Fitting a minibinder to a Desulfovibrio helix-hairpin-helix protein

How does a small protein grip a surface that mixes charges, polar loops and aromatic rings? Charged and polar groups need partners in return for the water they give up, while rings favor close nonpolar cover. That was the problem posed by our target, a helix-hairpin-helix domain-containing protein from Desulfovibrio.

The target had this sequence: MAAPLPDVTPLRPGLFRSCGSALTADLHALGITCVGEVRRAEPDALYATLCRLSGPQDICVLDQLRCVVEQARDPACPPEWRDWFWWSRRRKADDVPLLSPVPEDAHAR

The starting binder, 87 residues long, had this one: PPVFKNKEEFVAAIRALLREGKATPESNEARRRFAVGAREYARETSDPELAELLEEAADYAMELTSGDNENEALFFSALRDILRKLE

Backbone model:
């Protein structure tokens, strides 16, 4: 099991996959500046707050926040979970009433 | 409230992105703004081909903004196709 990053580790672009300069700036605007704060955050609440403070955000920002929070919580998470597109496809599948599974890797990419 | 006041403003944003011709960190905010507007337009249009292009371009814009430039050429191609349908 991989060791988690220390809570005090500063956030910076690229520290987590799918988290570049734009999402890092979003997290900083929300007062989240270190890994420990990401680990304890609720991504859906972060998205809602960001929309309230900064105006409408694309829905894929939610997918990216879910991705980054999971990476912070589970340093051994599957590699595909580090790609925000996996979270996007999961969200889209949850919105569909059909019971068929959604492919995890090939659909929109 | 809509991110873009009207079609002309949305078209101008698309043209600005095309003029840059590259995805850079400096244009991340513009691509994010474009993505929000594109999905709003996709919900409103009755043209299913345009709606699909808009959703696809929004996904590419968010991918580029995340720092993954693999599909940069496809993003700009989608922008050109959207312009052809809006003009």
């Amino acid at each position: 099991m991989a060791a988690p990053l220390p809570d005090v580790t500063p956030l910076r672009p690229g520290l987590f996959r799918s988290c570049g300069s734009a999402l890092t700036a979003d997290l900083h605007a929300l007062g989240i500046t270190c890994v420990g704060e990401v680990r304890r955050a609720e991504p859906d609440a972060l998205y809602a707050t960001l929309c309230r403070l900064s105006g409408p955000q694309d829905i894929c920002v939610l997918d990216q926040l879910r991705c980054v929070v999971e990476q912070a919580r589970d340093p051994a998470c599957p590699p595909e979970w580090r790609d925000w597109f996996w979270w996007s496809r999961r969200r889209k599948a949850d919105d569909v009433p059909l019971l068929s599974p959604v492919p995890e890797d090939a659909h929109a990419r | 409230p809509p991110v873009f006041k009207n079609k002309e403003e949305f078209v101008a944003a698309i043209r600005a992105l095309l003029r840059e011709g590259k995805a850079t960190p400096e244009s991340n905010e513009a691509r994010r703004r474009f993505a929000v507007g594109a999905r709003e337009y996709a919900r409103e249009t009755s043209d299913p081909e345009l709606a699909e292009l808009l959703e696809e371009a929004a996904d590419y814009a968010m991918e580029l903004t995340s720092g993954d430039n693999e599909n940069e050429a496809l993003f700009f191609s989608a922008l050109r196709d959207i312009l052809r349908k809006l003009e």

All structures and binding effects here were inferred by computation, not observed. The binder faced the target with its second and third helices. A script chose the substitutions, making each mutant from the best design so far, which I'll call the baseline. Residues belong to the binder unless I assign them to the target.

We began with S66T, in helix 3, where the serine made a hydrogen bond to target W84. This was predicted to leave the binder holding the target far more tightly, and it became the baseline. The threonine gave up that bond and rested against target S18, while binder E63 gained contact with target W84. Its extra methyl group may have improved the local fit.

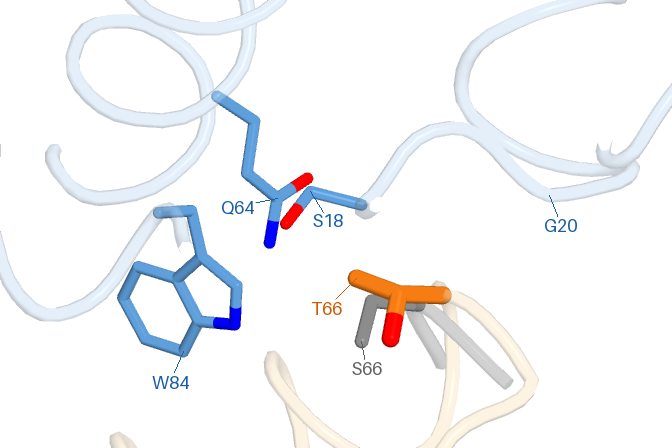
S66T beside target S18, G20, Q64 and W84, with the old side chain gray, the new one orange and target residues blue. The close-ups each come from a single predicted structure, whose polar contacts are dashed; the text goes by what most predictions agree on, which may be fewer bonds.

Next came R32E+V36K+M62L. In helix 2, R32 touched target A22 and formed a salt bridge with target D26, and V36 lay against target Q57 and D58. In helix 3, M62 contacted target D58, C60 and W84, with a backbone hydrogen bond to target Q64. This mutant was expected to bind far more weakly than the baseline. It had no reliable placement on the target; a glutamate facing an aspartate was one plausible cause.

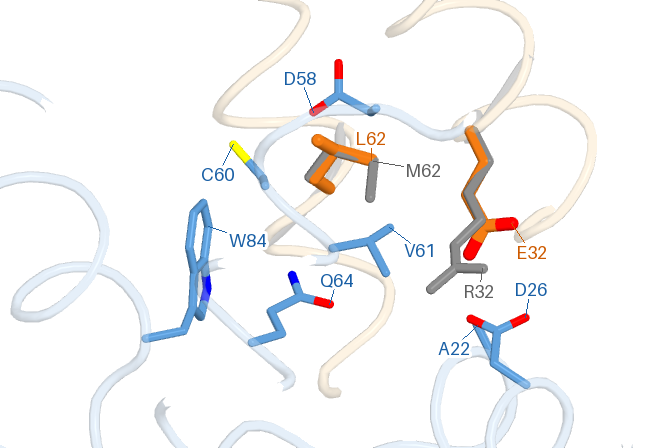
M62L and R32E laid onto the baseline pose, near target D26, D58, C60 and W84.

N28E replaced a helix 2 asparagine that hydrogen-bonded to target S21 and touched target A22. Under this substitution, predicted binding was much worse. The glutamate kept the contact but lost the bond, and its negative charge may have been unwelcome near the helix bearing target D26.

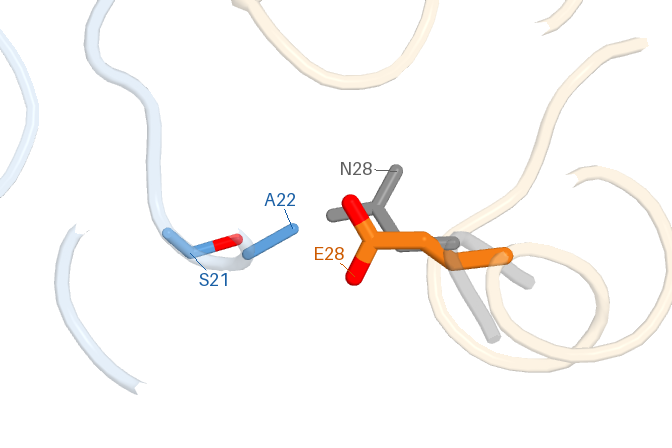
N28E with target S21 and A22.

V36T+E40Q+T66S changed the valine on target Q57 and D58, a helix 2 glutamate with no lasting contact, and the threonine on target S18. Applied to the baseline, it was predicted to disfavor binding strongly. No convincing complex emerged. Undoing the earlier gain at 66 likely contributed, though the other substitutions could have too.

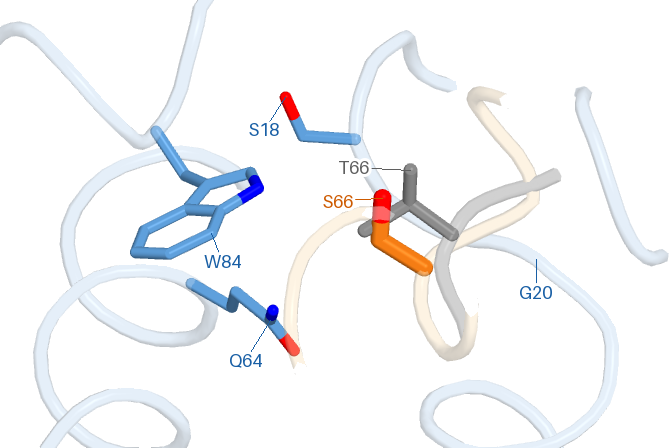
T66S with target S18, G20, Q64 and W84.

In P25Q+T65H+T66Y, the helix 2 proline had only grazed target S21, T65 in helix 3 had brushed target G20, S21, A22 and Q64, and T66 had rested on target S18. The mutant was predicted to hold the target far less tightly. Its position was uncertain, but two rings in place of small threonines might have crowded the surface.

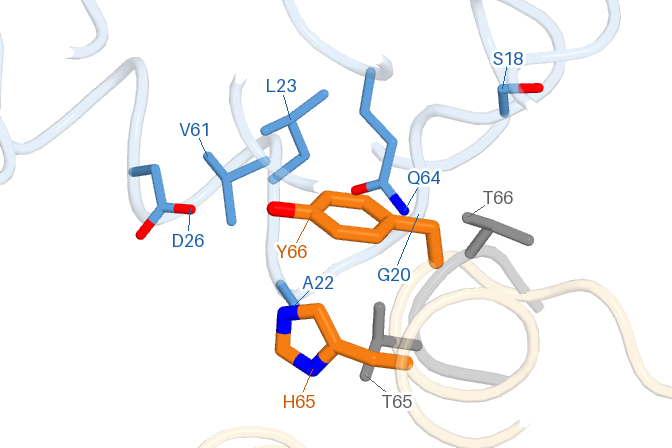
T66Y and T65H laid onto the baseline pose, near target S18, G20, A22 and Q64.

N28Y+R31Y+E63Q altered the asparagine on target S21 and A22, a helix 2 arginine without a steady partner, and the glutamate against target W84 and F85. It was predicted to bind more strongly than the baseline, and all three substitutions were carried forward. Q63 kept both aromatic contacts and added a hydrogen bond to target W84, so a neutral amide may have suited those rings better than a charge. Y31 made no lasting contact. Y28 touched target A22 without bonding to target S21, suggesting that bond was dispensable. No single substitution could claim the credit.

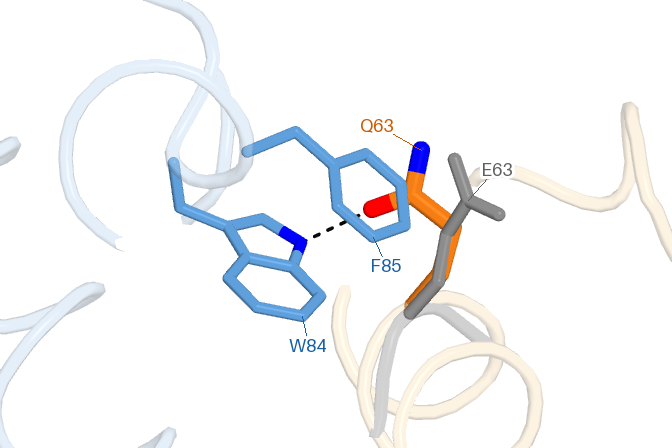
E63Q with target W84 and F85.

P1G+E29P+A78V involved the binder's first residue, helix 2 and helix 4, at positions with no steady hold on the target. Under these substitutions, computed binding was better, and this became the baseline. The new residues made no lasting contacts either, and R32 lost its contact with target A22, so the interface did not explain the gain.

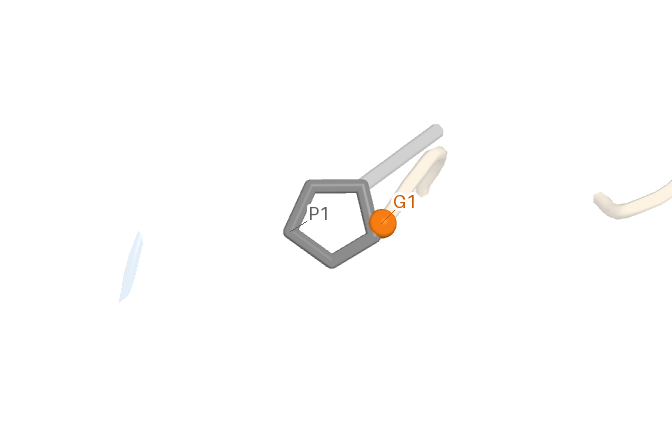
P1G, with no target residue near enough to be drawn.

Then came Y41R+Q63E+T66S. Y41, in helix 2, had no regular partner on the target; Q63 lay on target W84 and F85, and T66 on target S18. Applied to the baseline, the set was predicted to disfavor binding heavily. E63 kept only target F85, and S66 traded target S18 for a hydrogen bond to target W84. The two reversions were the likely cause, although the new arginine, still out of contact, could not be excluded.

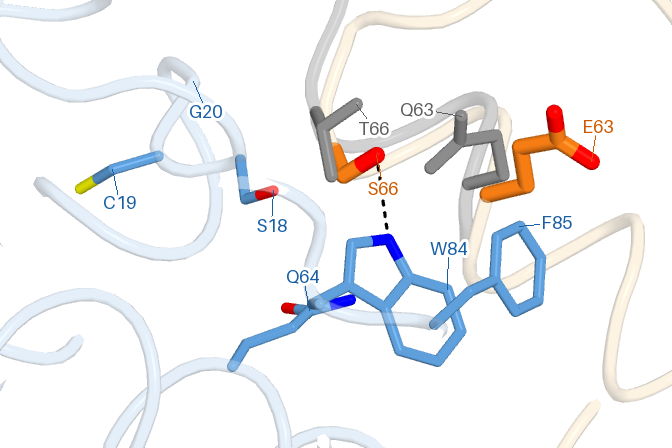
T66S and Q63E with target S18, Q64, W84 and F85.

V36Y+Q63L+T65S replaced the valine on target Q57 and D58, the glutamine bonded to target W84, and the threonine skimming target G20 through A22. As modelled, it left the binder far less tightly attached. No dependable arrangement was found. Tyrosine may have been too large for the target's loop, and a leucine side chain could not supply the glutamine's hydrogen bond.

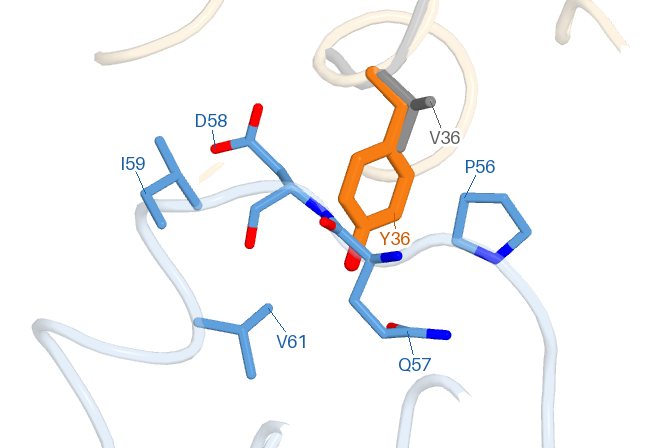
V36Y laid onto the baseline pose, near target P56, Q57, D58 and I59.

A35M+R39K+M62A changed residues surrounding target D58. From helix 2, A35 sat against it, and R39 formed a salt bridge with it while touching target I59; M62 met it from helix 3. This mutant was expected to bind much more weakly than the baseline. With its placement unresolved, I can only suggest that it added bulk where space was tight and removed it where cover was needed.

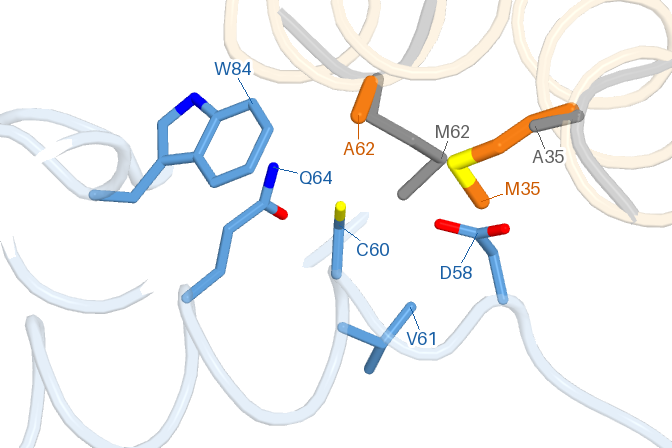
M62A and A35M laid onto the baseline pose, near target D58, C60 and W84.

P25F exchanged the proline that lightly touched target S21. Under this substitution, predicted binding was worse. Yet the phenylalanine settled against that serine, and R32 regained target A22. The added contacts did not account for the loss; perhaps proline's rigidity had helped shape the start of helix 2.

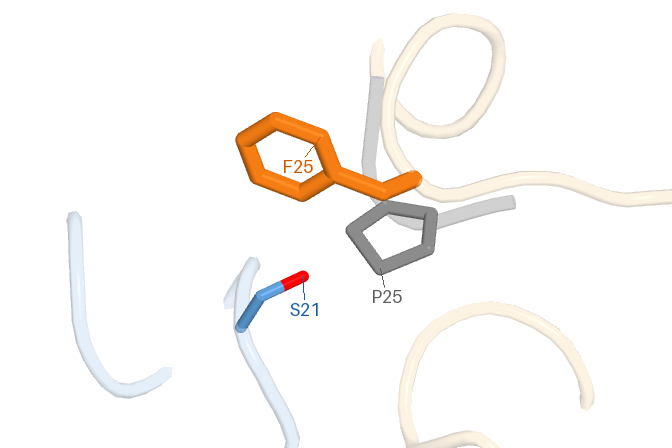
P25F with target S21.

R32K+A35R+V36L ran along helix 2, where R32 paired with target D26 and touched target V61, A35 met target D58, and V36 met target Q57 and D58. Applied to the baseline, it was computed to disfavor binding sharply. The new contacts looked reasonable: K32 kept the salt bridge and hydrogen-bonded to target Q57, R35 paired with target D58 and touched target C60, and L36 kept the valine's partners. However, M62 lost target D58 and its backbone bond to target Q64, now leaning on target V61 and Q64, while binder D59 reached target W84. Larger side chains may have disturbed the neighboring helix's fit.

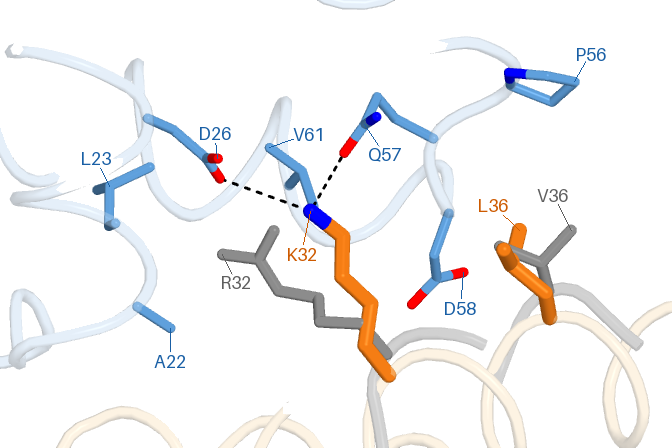
R32K and V36L with target D26, Q57, D58 and V61.

In R39V+D59R+T65I, R39 had paired with target D58, D59 in helix 3 had paired with target K92 and touched target F85, and T65 had brushed target G20 through A22. The mutant was predicted to bind far less tightly. It found no clear position, plausibly because two salt bridge partners were gone and an arginine would now face a lysine.

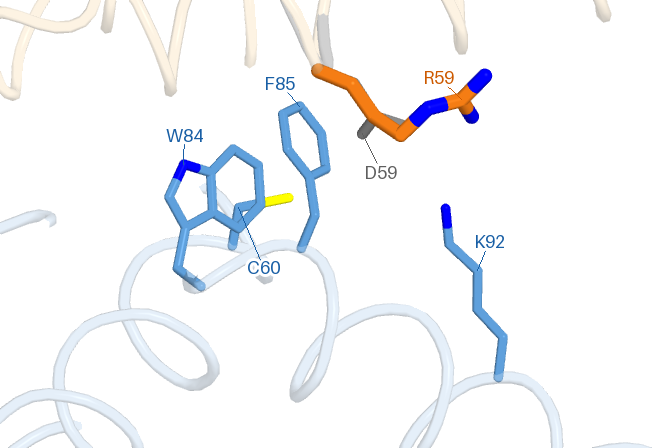
D59R laid onto the baseline pose, near target W84, F85 and K92.

R32K+A35M+V36A changed the arginine paired with target D26 and the two small residues against target D58. It was expected to show far weaker binding than the baseline. The complex was too uncertain to read, but enlarging 35 while shrinking 36 may have spoiled the match to the target's loop.

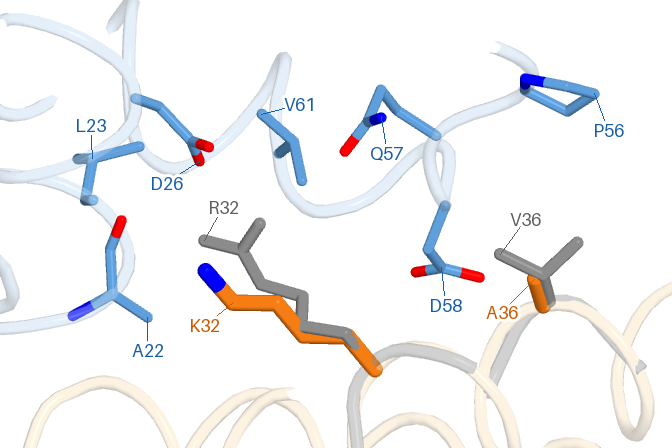
R32K and V36A laid onto the baseline pose, near target D26, Q57 and D58.

V36R+M62W+T66V replaced the valine on target Q57 and D58, the methionine among target D58, C60 and W84, and the threonine on target S18. Under these substitutions, modelled binding was much worse. The binder shifted: W62 kept those neighbors, added target V61 and hydrogen-bonded to target Q64, while V66 moved to target W84 and R36 found no steady partner. Y28 lost target A22, A35 lost target D58, and R32 lost its salt bridge. Binder Y60 gained target F85, but binder D68 and E70 approached the likewise negative target D83. Accommodating the larger residues may have cost more than it gained.

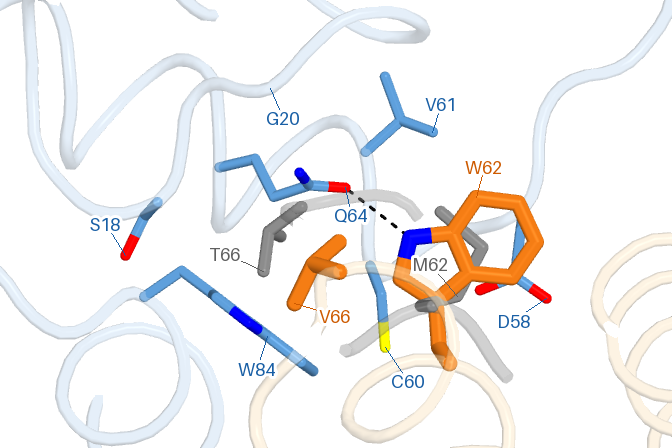
M62W and T66V with target S18, D58, C60, Q64 and W84.

A35T+V36M+R39Q altered the three helix 2 residues lying along target Q57, D58 and I59. Applied to the baseline, it was expected to disfavor binding greatly. No trustworthy pose resulted. Glutamine could not replace arginine's charge, and the added bulk at 35 and 36 may have compounded the loss.

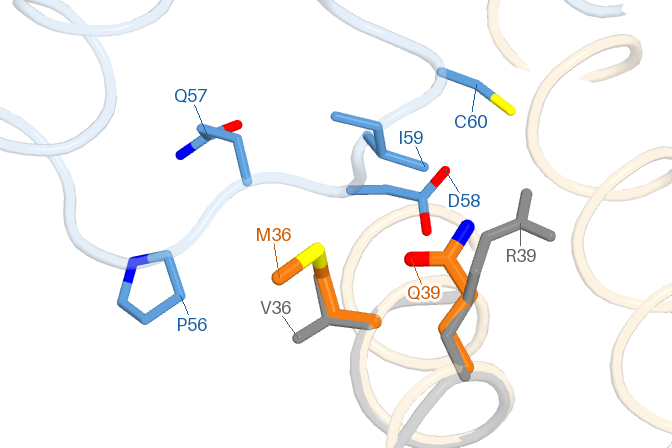
V36M and R39Q laid onto the baseline pose, near target Q57, D58 and I59.

The best design overall therefore carried P1G+N28Y+E29P+R31Y+E63Q+S66T+A78V. It was predicted to bind far better than the start, with a confidently modelled interface.

Its sequence was: GPVFKNKEEFVAAIRALLREGKATPESYPAYRRFAVGAREYARETSDPELAELLEEAADYAMQLTTGDNENEALFFSVLRDILRKLE

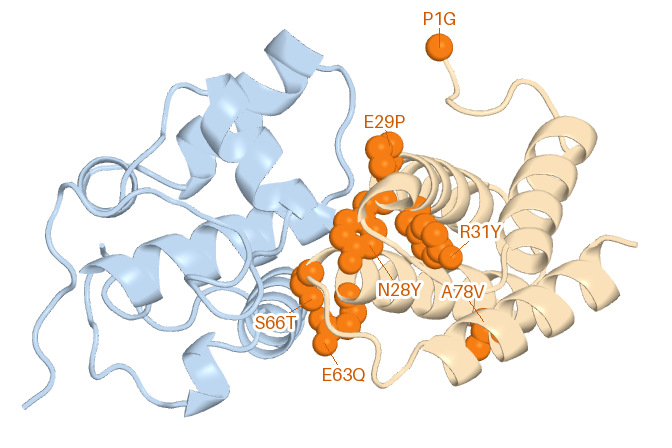
The final complex, with the target pale blue, the binder pale orange and side chains that differ from the start as orange spheres.

So what did this target want? The predictions favored complementary charges: binder R32 against target D26, R39 against target D58, and D59 against target K92. They favored compact nonpolar residues, A35 and V36, against the target loop bearing D58, and a flexible methionine at 62 among target D58, C60 and W84. These positions were only changed in groups, so their individual roles remained inferences.

The clearest single preference was for threonine over serine at 66, beside target S18. The favored design also placed a neutral, hydrogen-bonding glutamine at 63 against target W84 and F85, and a tyrosine at 28 on target A22. The predictions argued against glutamate at 28, phenylalanine at 25, and combinations that reversed the paired charges or put bulky residues at 35, 36, 62, 65 or 66, even when those residues made new contacts.